Q: The site on this target, a ketosteroid isomerase-related protein from Comamonadaceae, poses a mixed chemical problem. Greasy patches lie beside acidic residues on one side and arginines on the other, so a binder must bury nonpolar surface without stranding a charge. The starting binder is a nanobody.
Target sequence: MLPTKEIGRATARRFEAYESGDLARILDIYTDDAVYWDTKAGKGIKGKADLTRHFADFFGRFHTRFAVLEEHRLEGQDAAIVLWQCAVRRRMPDGALGEQIVMQRGMNLCALRGDRVCRDESYMDLASLEALFESAAA
Starting nanobody: QVQLVESGGGLVQPRGSLRLSCAASGFDIYLAEFSWYRQAPGKEREMVSTIRVQFGTINYSDSVKGRFTISRDNAKNTVYLHMNSLKPEDTAVYYCNAELLTGSPWGQGTQVTVSS

Structure prediction before any mutation:
Amino acid sequence: MLPTKEIGRATARRFEAYESGDLARILDIYTDDAVYWDTKAGKGIKGKADLTRHFADFFGRFHTRFAVLEEHRLEGQDAAIVLWQCAVRRRMPDGALGEQIVMQRGMNLCALRGDRVCRDESYMDLASLEALFESAAA
Amino acid sequence: QVQLVESGGGLVQPRGSLRLSCAASGFDIYLAEFSWYRQAPGKEREMVSTIRVQFGTINYSDSVKGRFTISRDNAKNTVYLHMNSLKPEDTAVYYCNAELLTGSPWGQGTQVTVSS
Repeated sequence: MLPTKEIGRATARRFEAYESGDLARILDIYTDDAVYWDTKAGKGIKGKADLTRHFADFFGRFHTRFAVLEEHRLEGQDAAIVLWQCAVRRRMPDGALGEQIVMQRGMNLCALRGDRVCRDESYMDLASLEALFESAAA
Repeated sequence: QVQLVESGGGLVQPRGSLRLSCAASGFDIYLAEFSWYRQAPGKEREMVSTIRVQFGTINYSDSVKGRFTISRDNAKNTVYLHMNSLKPEDTAVYYCNAELLTGSPWGQGTQVTVSS
């Protein structure tokens, strides 16, 4: 499976922001009332304050680099499913990146309002990221 | 096997032009971020230009803005650096680097010499 065509501008902007780890850029992707789900979030994470806390925690612990594999627009909606591959490294307390990489495939279902995301549902294996903390004692 | 091969360097007069090529094998350039670096004798290696191919983001160092252009040809799996209005200060070995999901290969470099 290889990406054979360009992805949409909103998707490119979003994944570039995630790769930057810049919290302000990441939050700017979302509407003020956006709702985010992942495989661990129960009722979802709603609003900029809770999203800020969530993304600060995640991107404070992890560095991500993405390849977007596929983007599928949902018929009759301003929404898309995005399939991706990601290399994840641990972000160490001193700011350096760990050498170990966890490779993942995942997907997001995203709904847009204008050029910003109002609903984002992330399907990734969060449990696999624990491996990045286990090998430090070796 | 992942490999980058630079070409297109040479001797050129001031205000001249050159096009450098970075041919990639073993991976699709669409998945990578490419950077051109240069290193003059006795100097640290410095970034010249970058392109994040899939996302379309391009950056240039201040010293080359307006004179150099980075581009790509996905069909040839190649990234280019178009260098115009060359100055003696641009004399250096130019290196191509690709940042992949799992590695960061470098090319062997190509010499650019701008006569003074």
How does the starting design meet that problem?

A: Numbering runs sequentially along each chain as shown, not by an antibody scheme. Every structure and every verdict on binding here is computed; nothing has been measured at the bench. In the model, the binder's Phe55 sits among the target's Ile7, Ala12, Phe15, Glu16 and Glu19, while binder Leu101 covers Arg65, Phe66, Gln85, Ala87 and Met103. Charge is handled by two binder residues: Arg52 pairs with target Glu19, and Glu33 with target Arg65. The side chains of Gln54 and Arg52 also hydrogen-bond to the target backbone, at Val68 and Phe66.

Q: The first candidate is Leu31→Phe + Gln54→Arg. Leu31, in CDR1, only grazes target Ala67; Gln54, in CDR2, lies against Ile7 and Val68 and bonds to the Val68 backbone. Are these substitutions harmful or helpful to the complex?

A: Harmful, and by a large margin, according to the prediction. The modelled complex is no longer trustworthy, so new contacts can't be read. Arg54 may be a poor fit because it brings a positive charge to a largely nonpolar spot, but the pair doesn't show which substitution is at fault. The starting design remains the running best.

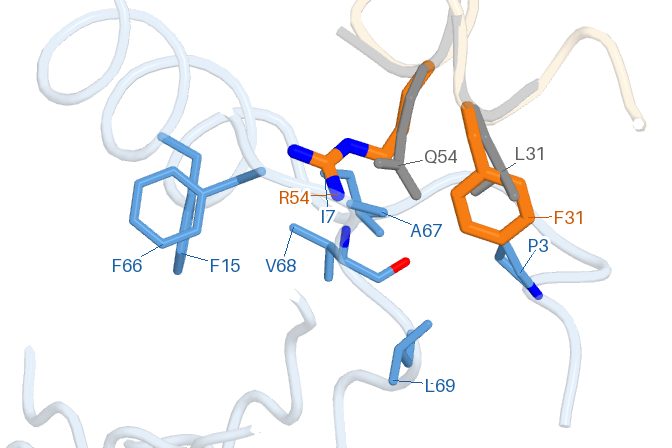
Close-up of Leu31→Phe + Gln54→Arg laid onto the earlier design's pose, with old side chains gray, new ones orange and target residues, including Ala67, Val68 and Ile7, blue. Dashes in these pictures mark polar contacts in a single prediction; the text goes by what most predictions agree on, which may be fewer bonds.

Q: Next, Phe55→Leu + Thr57→Lys, both in CDR2. Phe55 fills the pocket lined by Ile7, Ala12, Phe15, Glu16 and Glu19, and Thr57 touches and hydrogen-bonds to Glu16. Does binding rise?

A: No, it is predicted to fall steeply. The placement of the binder becomes unreliable, leaving no contacts to compare. Leucine is smaller than phenylalanine and has no aromatic ring, so it probably fills the pocket less well. Lys57 could in principle attract Glu16, yet the pair still fails. The running best is unchanged.

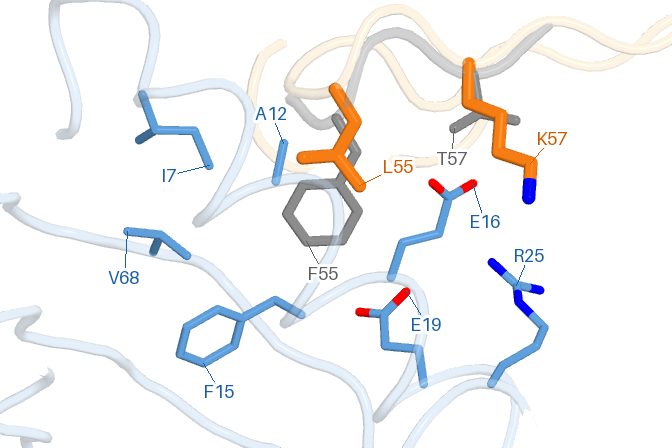
Close-up of Phe55→Leu + Thr57→Lys laid onto the earlier design's pose, with target residues including Ala12, Phe15, Glu16 and Glu19.

Q: Now Gln54→Phe + Leu100→Gln + Leu101→Asp. Gln54 has the Val68 backbone bond, Leu100 in CDR3 brushes Arg65, and Leu101 beside it covers Arg65, Phe66, Gln85, Ala87 and Met103. Is this variant worse at binding than the running best?

A: Yes, it is predicted to be much worse, again without a dependable pose. A likely contributor is Asp101, which puts a charge where leucine had met several nonpolar residues. The three changes can't be separated, and the starting design stays in place.

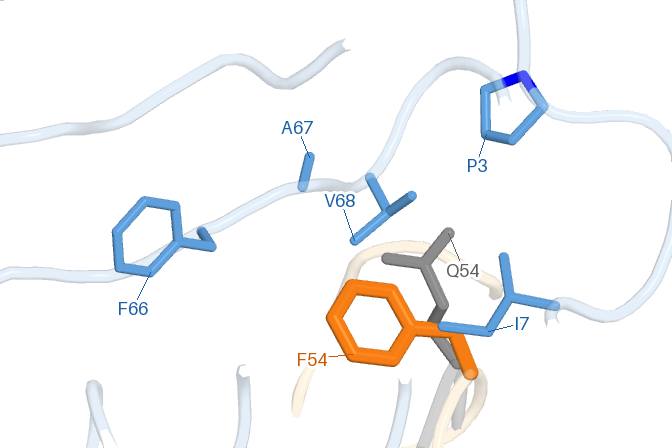
Close-up of Gln54→Phe laid onto the earlier design's pose, with target residues including Ile7, Phe66 and Val68.

Q: Asp28→Arg is a single substitution in CDR1. Asp28 has no lasting contact with the target. Should it be considered a gain-of-binding variant?

A: No, predicted binding is essentially neutral. Arg28 finds no lasting contact either, which fits the small effect: reversing a charge matters little if it meets no partner. The running best is kept.

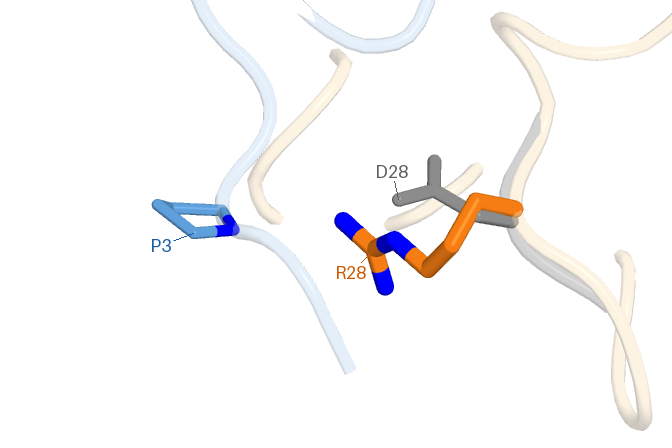
Close-up of Asp28→Arg, with target residue Pro3.

Q: The next candidate changes three CDR2 residues: Arg52→Val + Gln54→Phe + Phe55→Met. Arg52 pairs with Glu19, bonds to the Phe66 backbone and sits near the like-charged Arg65. Gln54 bonds to the Val68 backbone, and Phe55 occupies the pocket around Phe15. Harmful or helpful?

A: Harmful, with a large predicted loss and no reliable arrangement of the complex. Valine has no charge to offer Glu19, which may be part of the cause, though all three positions changed at once. The starting design carries on.

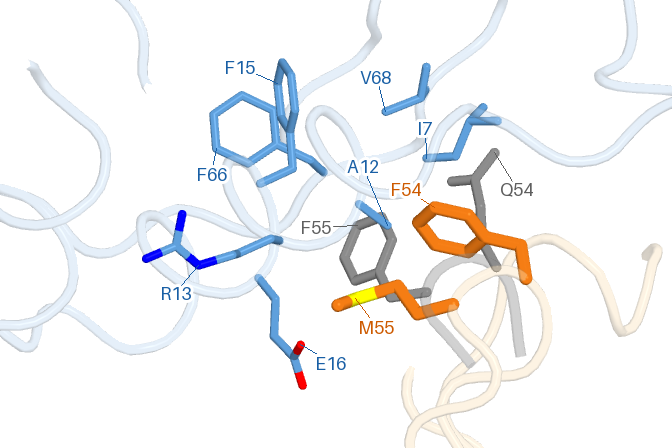
Close-up of Gln54→Phe + Phe55→Met laid onto the earlier design's pose, with target residues including Ile7, Phe15, Glu16 and Val68.

Q: Consider Tyr30→Ile + Glu33→Asp + Thr57→Tyr. In CDR1, Tyr30 hydrogen-bonds to the Lys5 backbone and Glu33 forms a salt bridge with Arg65; in CDR2, Thr57 bonds to Glu16. Does binding rise?

A: No, the prediction is a steep fall, and the pose is too uncertain to yield contacts. Isoleucine's side chain can't hydrogen-bond as tyrosine's does, and aspartate is shorter than glutamate, so either anchor may suffer. Nothing here isolates one of them. The running best stands.

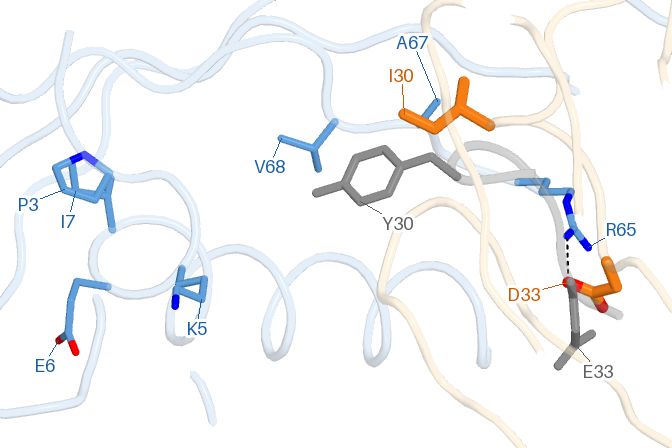
Close-up of Tyr30→Ile + Glu33→Asp, with target residues including Lys5 and Arg65.

Q: Then Tyr30→Ser + Glu99→Ala + Leu101→Phe. Tyr30 bonds to the Lys5 backbone, Glu99 in CDR3 lies against Arg65, and Leu101 covers the patch from Arg65 to Met103. Is this variant worse than the running best?

A: Yes, it is predicted to be worse, though the pose holds. Ser30 loses touch with the target. Ala99 makes a hydrogen bond to Arg65 through its own backbone, and Phe101 keeps leucine's neighbors while adding Ala67. However, the Glu33 salt bridge with Arg65 disappears. That lost charge pairing is a plausible reason, since the extra nonpolar contact doesn't rescue the design. The starting design is retained.

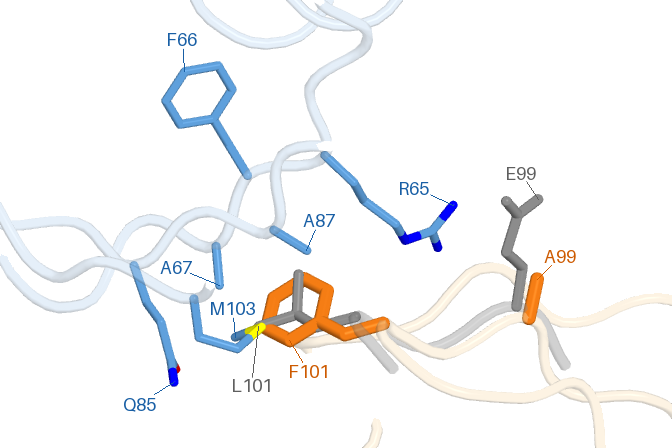
Close-up of Glu99→Ala + Leu101→Phe, with target residues including Arg65, Ala67, Ala87 and Met103.

Q: Leu31→Phe now appears alone. Leu31 only grazes Ala67. Should it be considered a gain-of-binding variant?

A: Yes, it is predicted to gain binding. Phe31 rests firmly against Ala67, and Thr102 in CDR3 picks up contact with Ile101. The larger aromatic side chain probably buries more nonpolar surface. This also means the first candidate's failure came from Gln54→Arg or from the combination, not from Phe31 by itself. The Phe31 design becomes the running best.

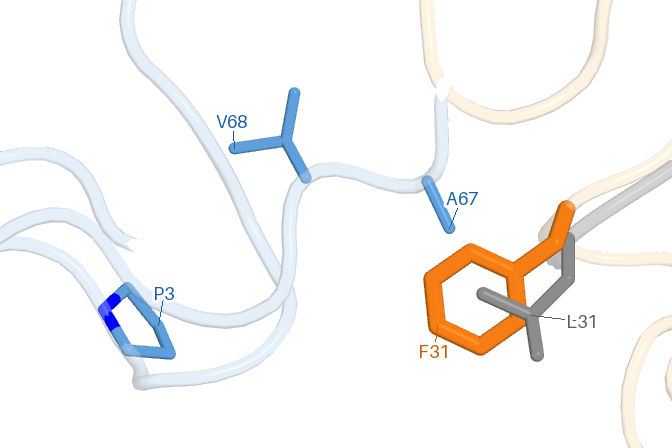
Close-up of Leu31→Phe, with target residues Pro3, Ala67 and Val68.

Q: On the Phe31 design, Glu99→Arg + Leu100→Phe comes next. Glu99 lies against Arg65, and Leu100 has only slight contact with it. Harmful or helpful?

A: Neither; the prediction is roughly neutral. Arg99 still lies against Arg65 despite the like charge, and Phe100 touches it as lightly as leucine did. A salt bridge between binder Asp28 and target Lys5, present in the running best, is lost. These contacts would suggest a penalty, and they don't explain why none appears. The Phe31 design stays.

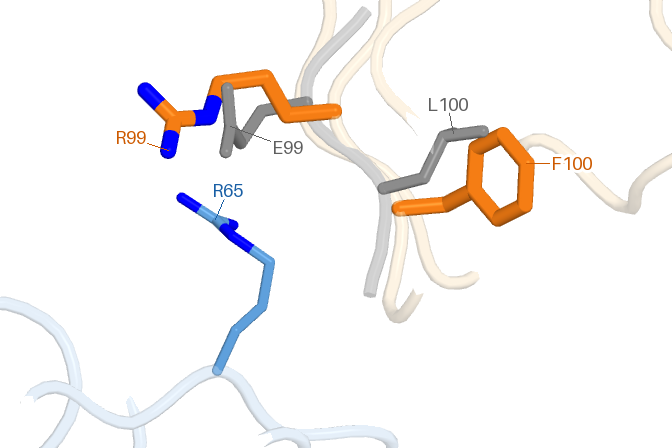
Close-up of Glu99→Arg + Leu100→Phe, with target residue Arg65.

Q: Phe55→Asn + Thr57→Phe returns to CDR2. Phe55 now reaches Val68 as well as Ile7, Ala12, Phe15, Glu16 and Glu19, and Thr57 bonds to Glu16. Does binding rise?

A: No, it is predicted to drop sharply, and the complex can't be placed with confidence. Asparagine is smaller and polar, a poor match for the nonpolar part of that pocket, while Phe57 gives up threonine's hydrogen-bonding group. Either could contribute. The running best is unchanged.

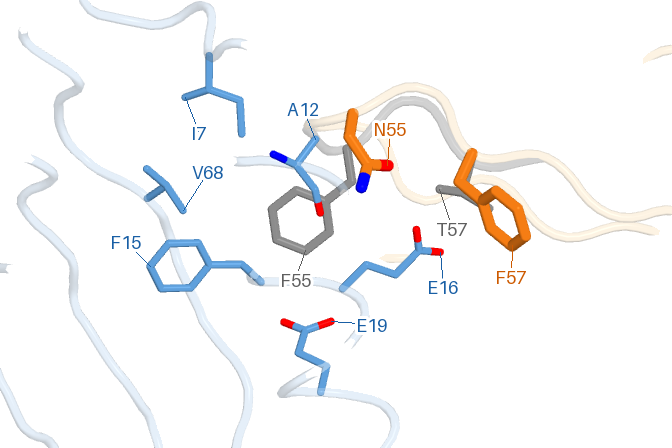
Close-up of Phe55→Asn + Thr57→Phe laid onto the earlier design's pose, with target residues including Ala12, Phe15, Glu16 and Val68.

Q: Leu100→Met + Leu101→Val changes two CDR3 neighbors. Leu100 brushes Arg65; Leu101 covers Arg65, Phe66, Gln85, Ala87 and Met103. Is this variant worse than the running best?

A: Yes, it is predicted to be worse. Met100 behaves much like leucine, whereas Val101 loses Phe66 and gains Cys86. Contacts to Lys5 from Asp28 and Tyr30 vanish too, as does Thr102's with Ile101. Valine's smaller side chain may cover the patch less fully. The Phe31 design remains.

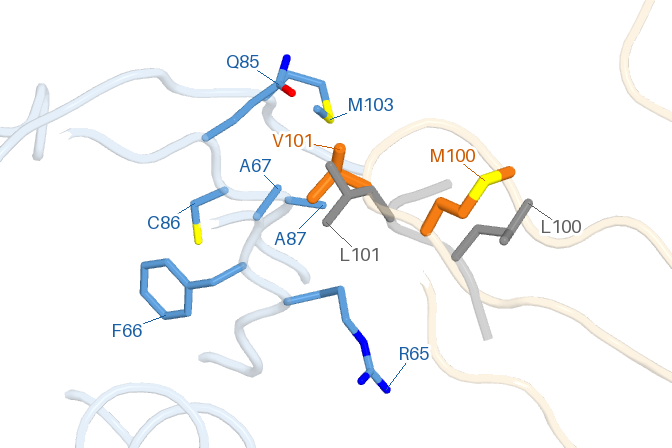
Close-up of Leu100→Met + Leu101→Val, with target residues including Arg65, Phe66, Cys86 and Met103.

Q: Leu100→Thr is tried alone, replacing a residue that makes only slight contact with Arg65. Should it be considered a gain-of-binding variant?

A: No, predicted binding is about the same. Thr100 also just grazes Arg65. Glu99 gains a hydrogen bond to His63, while Leu101 loses Phe66 and Gln85 and Thr102 loses Ile101. The gain and losses may offset each other. The running best is kept.

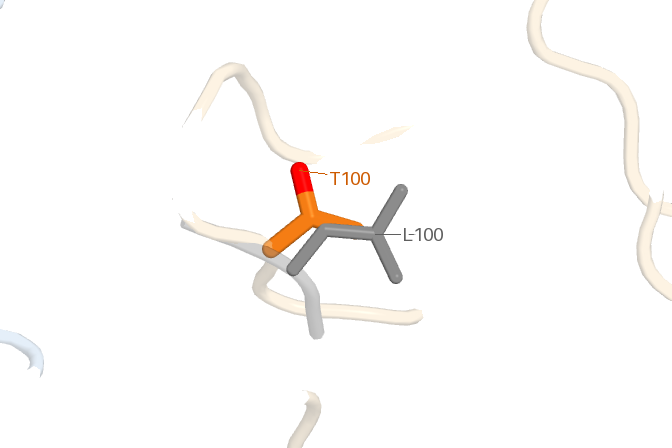
Close-up of Leu100→Thr, with no target residue close enough to be drawn.

Q: Glu99→Asp is also tried alone. Glu99 lies against Arg65. Harmful or helpful?

A: Harmful, by prediction. Yet Asp99 forms a salt bridge with Arg65 and a hydrogen bond to it from its own backbone. The one visible loss, Thr102 against Ile101, also occurred with the neutral Leu100→Thr, so the contacts don't account for this result. The Phe31 design stays.

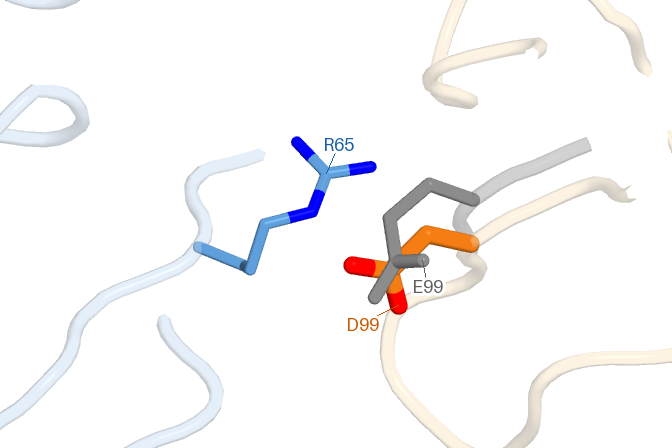
Close-up of Glu99→Asp, with target residue Arg65.

Q: Now Ala32→Gly + Glu99→Asp + Leu100→Thr. Ala32, in CDR1, has no lasting target contact; Glu99 lies against Arg65, and Leu100 grazes it. Does binding rise?

A: Yes, it is predicted to rise. Asp99 now forms salt bridges with both Arg65 and Arg89 and hydrogen-bonds to His63. Ser104 bonds to Arg89, and Leu101 reaches Ala67. Some contacts go, including Asp28 with Lys5 and Gln54 with Ile7. The negative charge between two arginines probably helps, but Asp99 alone did not, so the benefit belongs to the combination. This design becomes the running best.

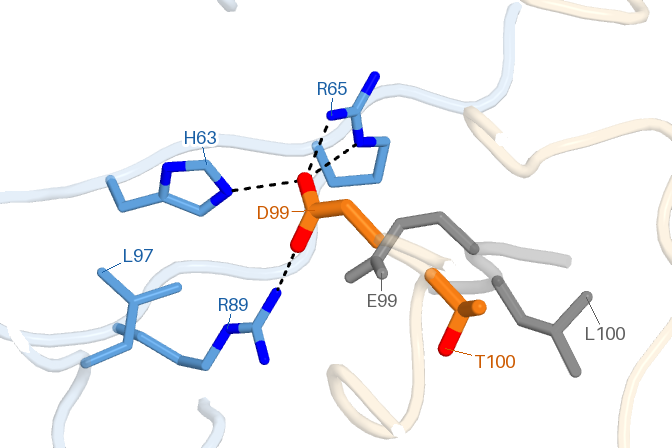
Close-up of Glu99→Asp + Leu100→Thr, with target residues His63, Arg65, Arg89 and Leu97.

Q: On that design, Phe31→Trp + Leu101→Tyr + Thr102→Ser follows. Phe31 rests on Ala67; Leu101 covers Arg65, Ala67 and Ala87; Thr102 lightly meets Ile101. Is this variant worse than the running best?

A: Yes, much worse by prediction. Trp31 keeps Ala67 and adds Leu69, and Ser102 resembles threonine. Tyr101 gains Met103 but loses Arg65 and Ala87. Tyrosine's bulk and polar group may suit this patch poorly, though the three changes aren't separated. The running best holds.

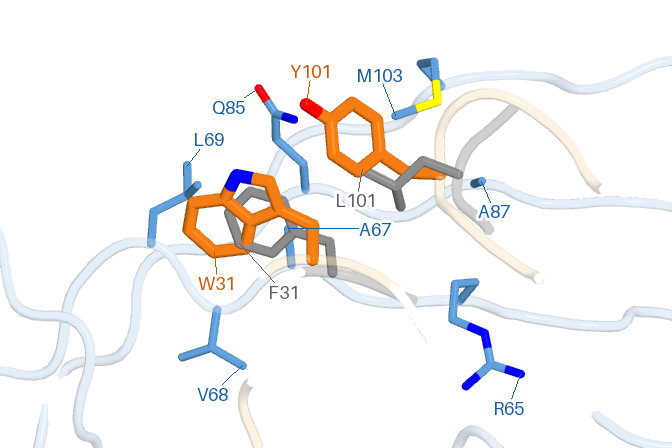
Close-up of Phe31→Trp + Leu101→Tyr, with target residues including Arg65, Ala67, Leu69 and Met103.

Q: Ile29→Ala + Ile58→Thr changes one residue in CDR1 and one in CDR2, neither with a lasting target contact. Should it be considered a gain-of-binding variant?

A: Yes, it is predicted to gain binding. Ala29 and Thr58 make no lasting contact either, so the interface doesn't explain the improvement. An indirect effect on the loops is possible but unproven, and credit can't be divided between the two. This design becomes the running best.

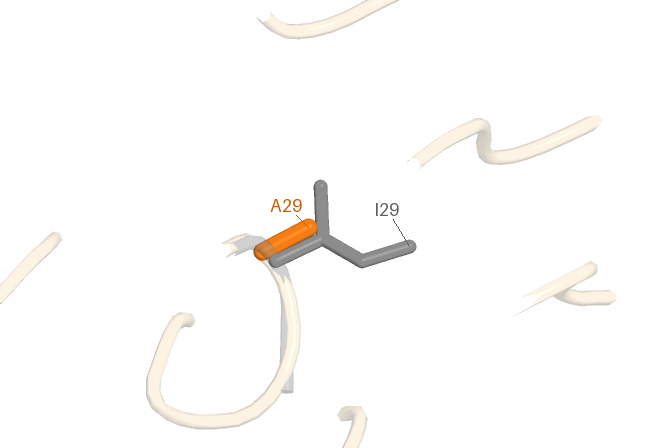
Close-up of Ile29→Ala, with no target residue close enough to be drawn.

Q: Which design finishes as the overall best?

A: The last one, carrying Ile29→Ala, Leu31→Phe, Ala32→Gly, Ile58→Thr, Glu99→Asp and Leu100→Thr. It is predicted to bind far better than the start, with a confident modelled interface.
Final nanobody: QVQLVESGGGLVQPRGSLRLSCAASGFDAYFGEFSWYRQAPGKEREMVSTIRVQFGTTNYSDSVKGRFTISRDNAKNTVYLHMNSLKPEDTAVYYCNADTLTGSPWGQGTQVTVSS

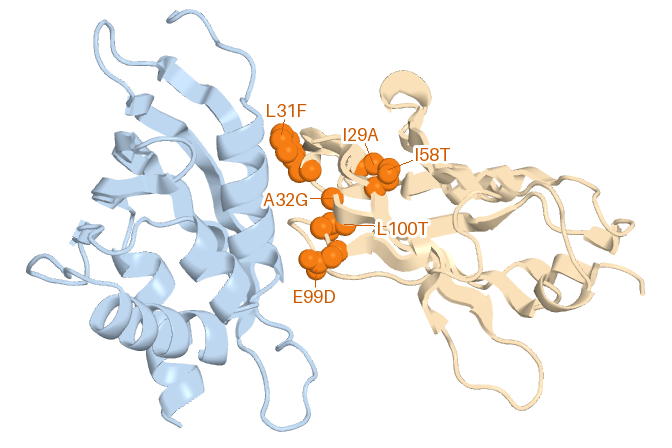
The whole final complex, target pale blue and binder pale orange, with the side chains that differ from the start as orange spheres.

Q: What, then, does this target want from a binder?

A: The predictions favor a large aromatic at 55, set among Ala12, Phe15, Glu16 and Val68; leucine, methionine and asparagine all appeared in failed combinations. They favor phenylalanine at 31 against Ala67, the clearest single lesson because it was tested alone. Leucine looks best at 101: phenylalanine, valine, tyrosine and aspartate all came in losing sets, though never alone.

Polar anchors matter as well. Keep Gln54 for the Val68 backbone, Thr57 for Glu16, Arg52 for Glu19 and Glu33 for Arg65. Every candidate that altered one of these fell sharply, but always alongside other changes. At 99, a short acid can engage His63, Arg65 and Arg89, with Ser104 also bonding to Arg89, but aspartate paid off only together with Gly32 and Thr100. Position 100 seems tolerant, and so does 28.

Avoid placing a charge in the nonpolar patches, shrinking the side chains that fill them, or changing several anchors at once. And don't judge a substitution by its contact count alone: Asp99 gained contacts and lost predicted binding, while the changes at 29 and 58 improved it without touching the target.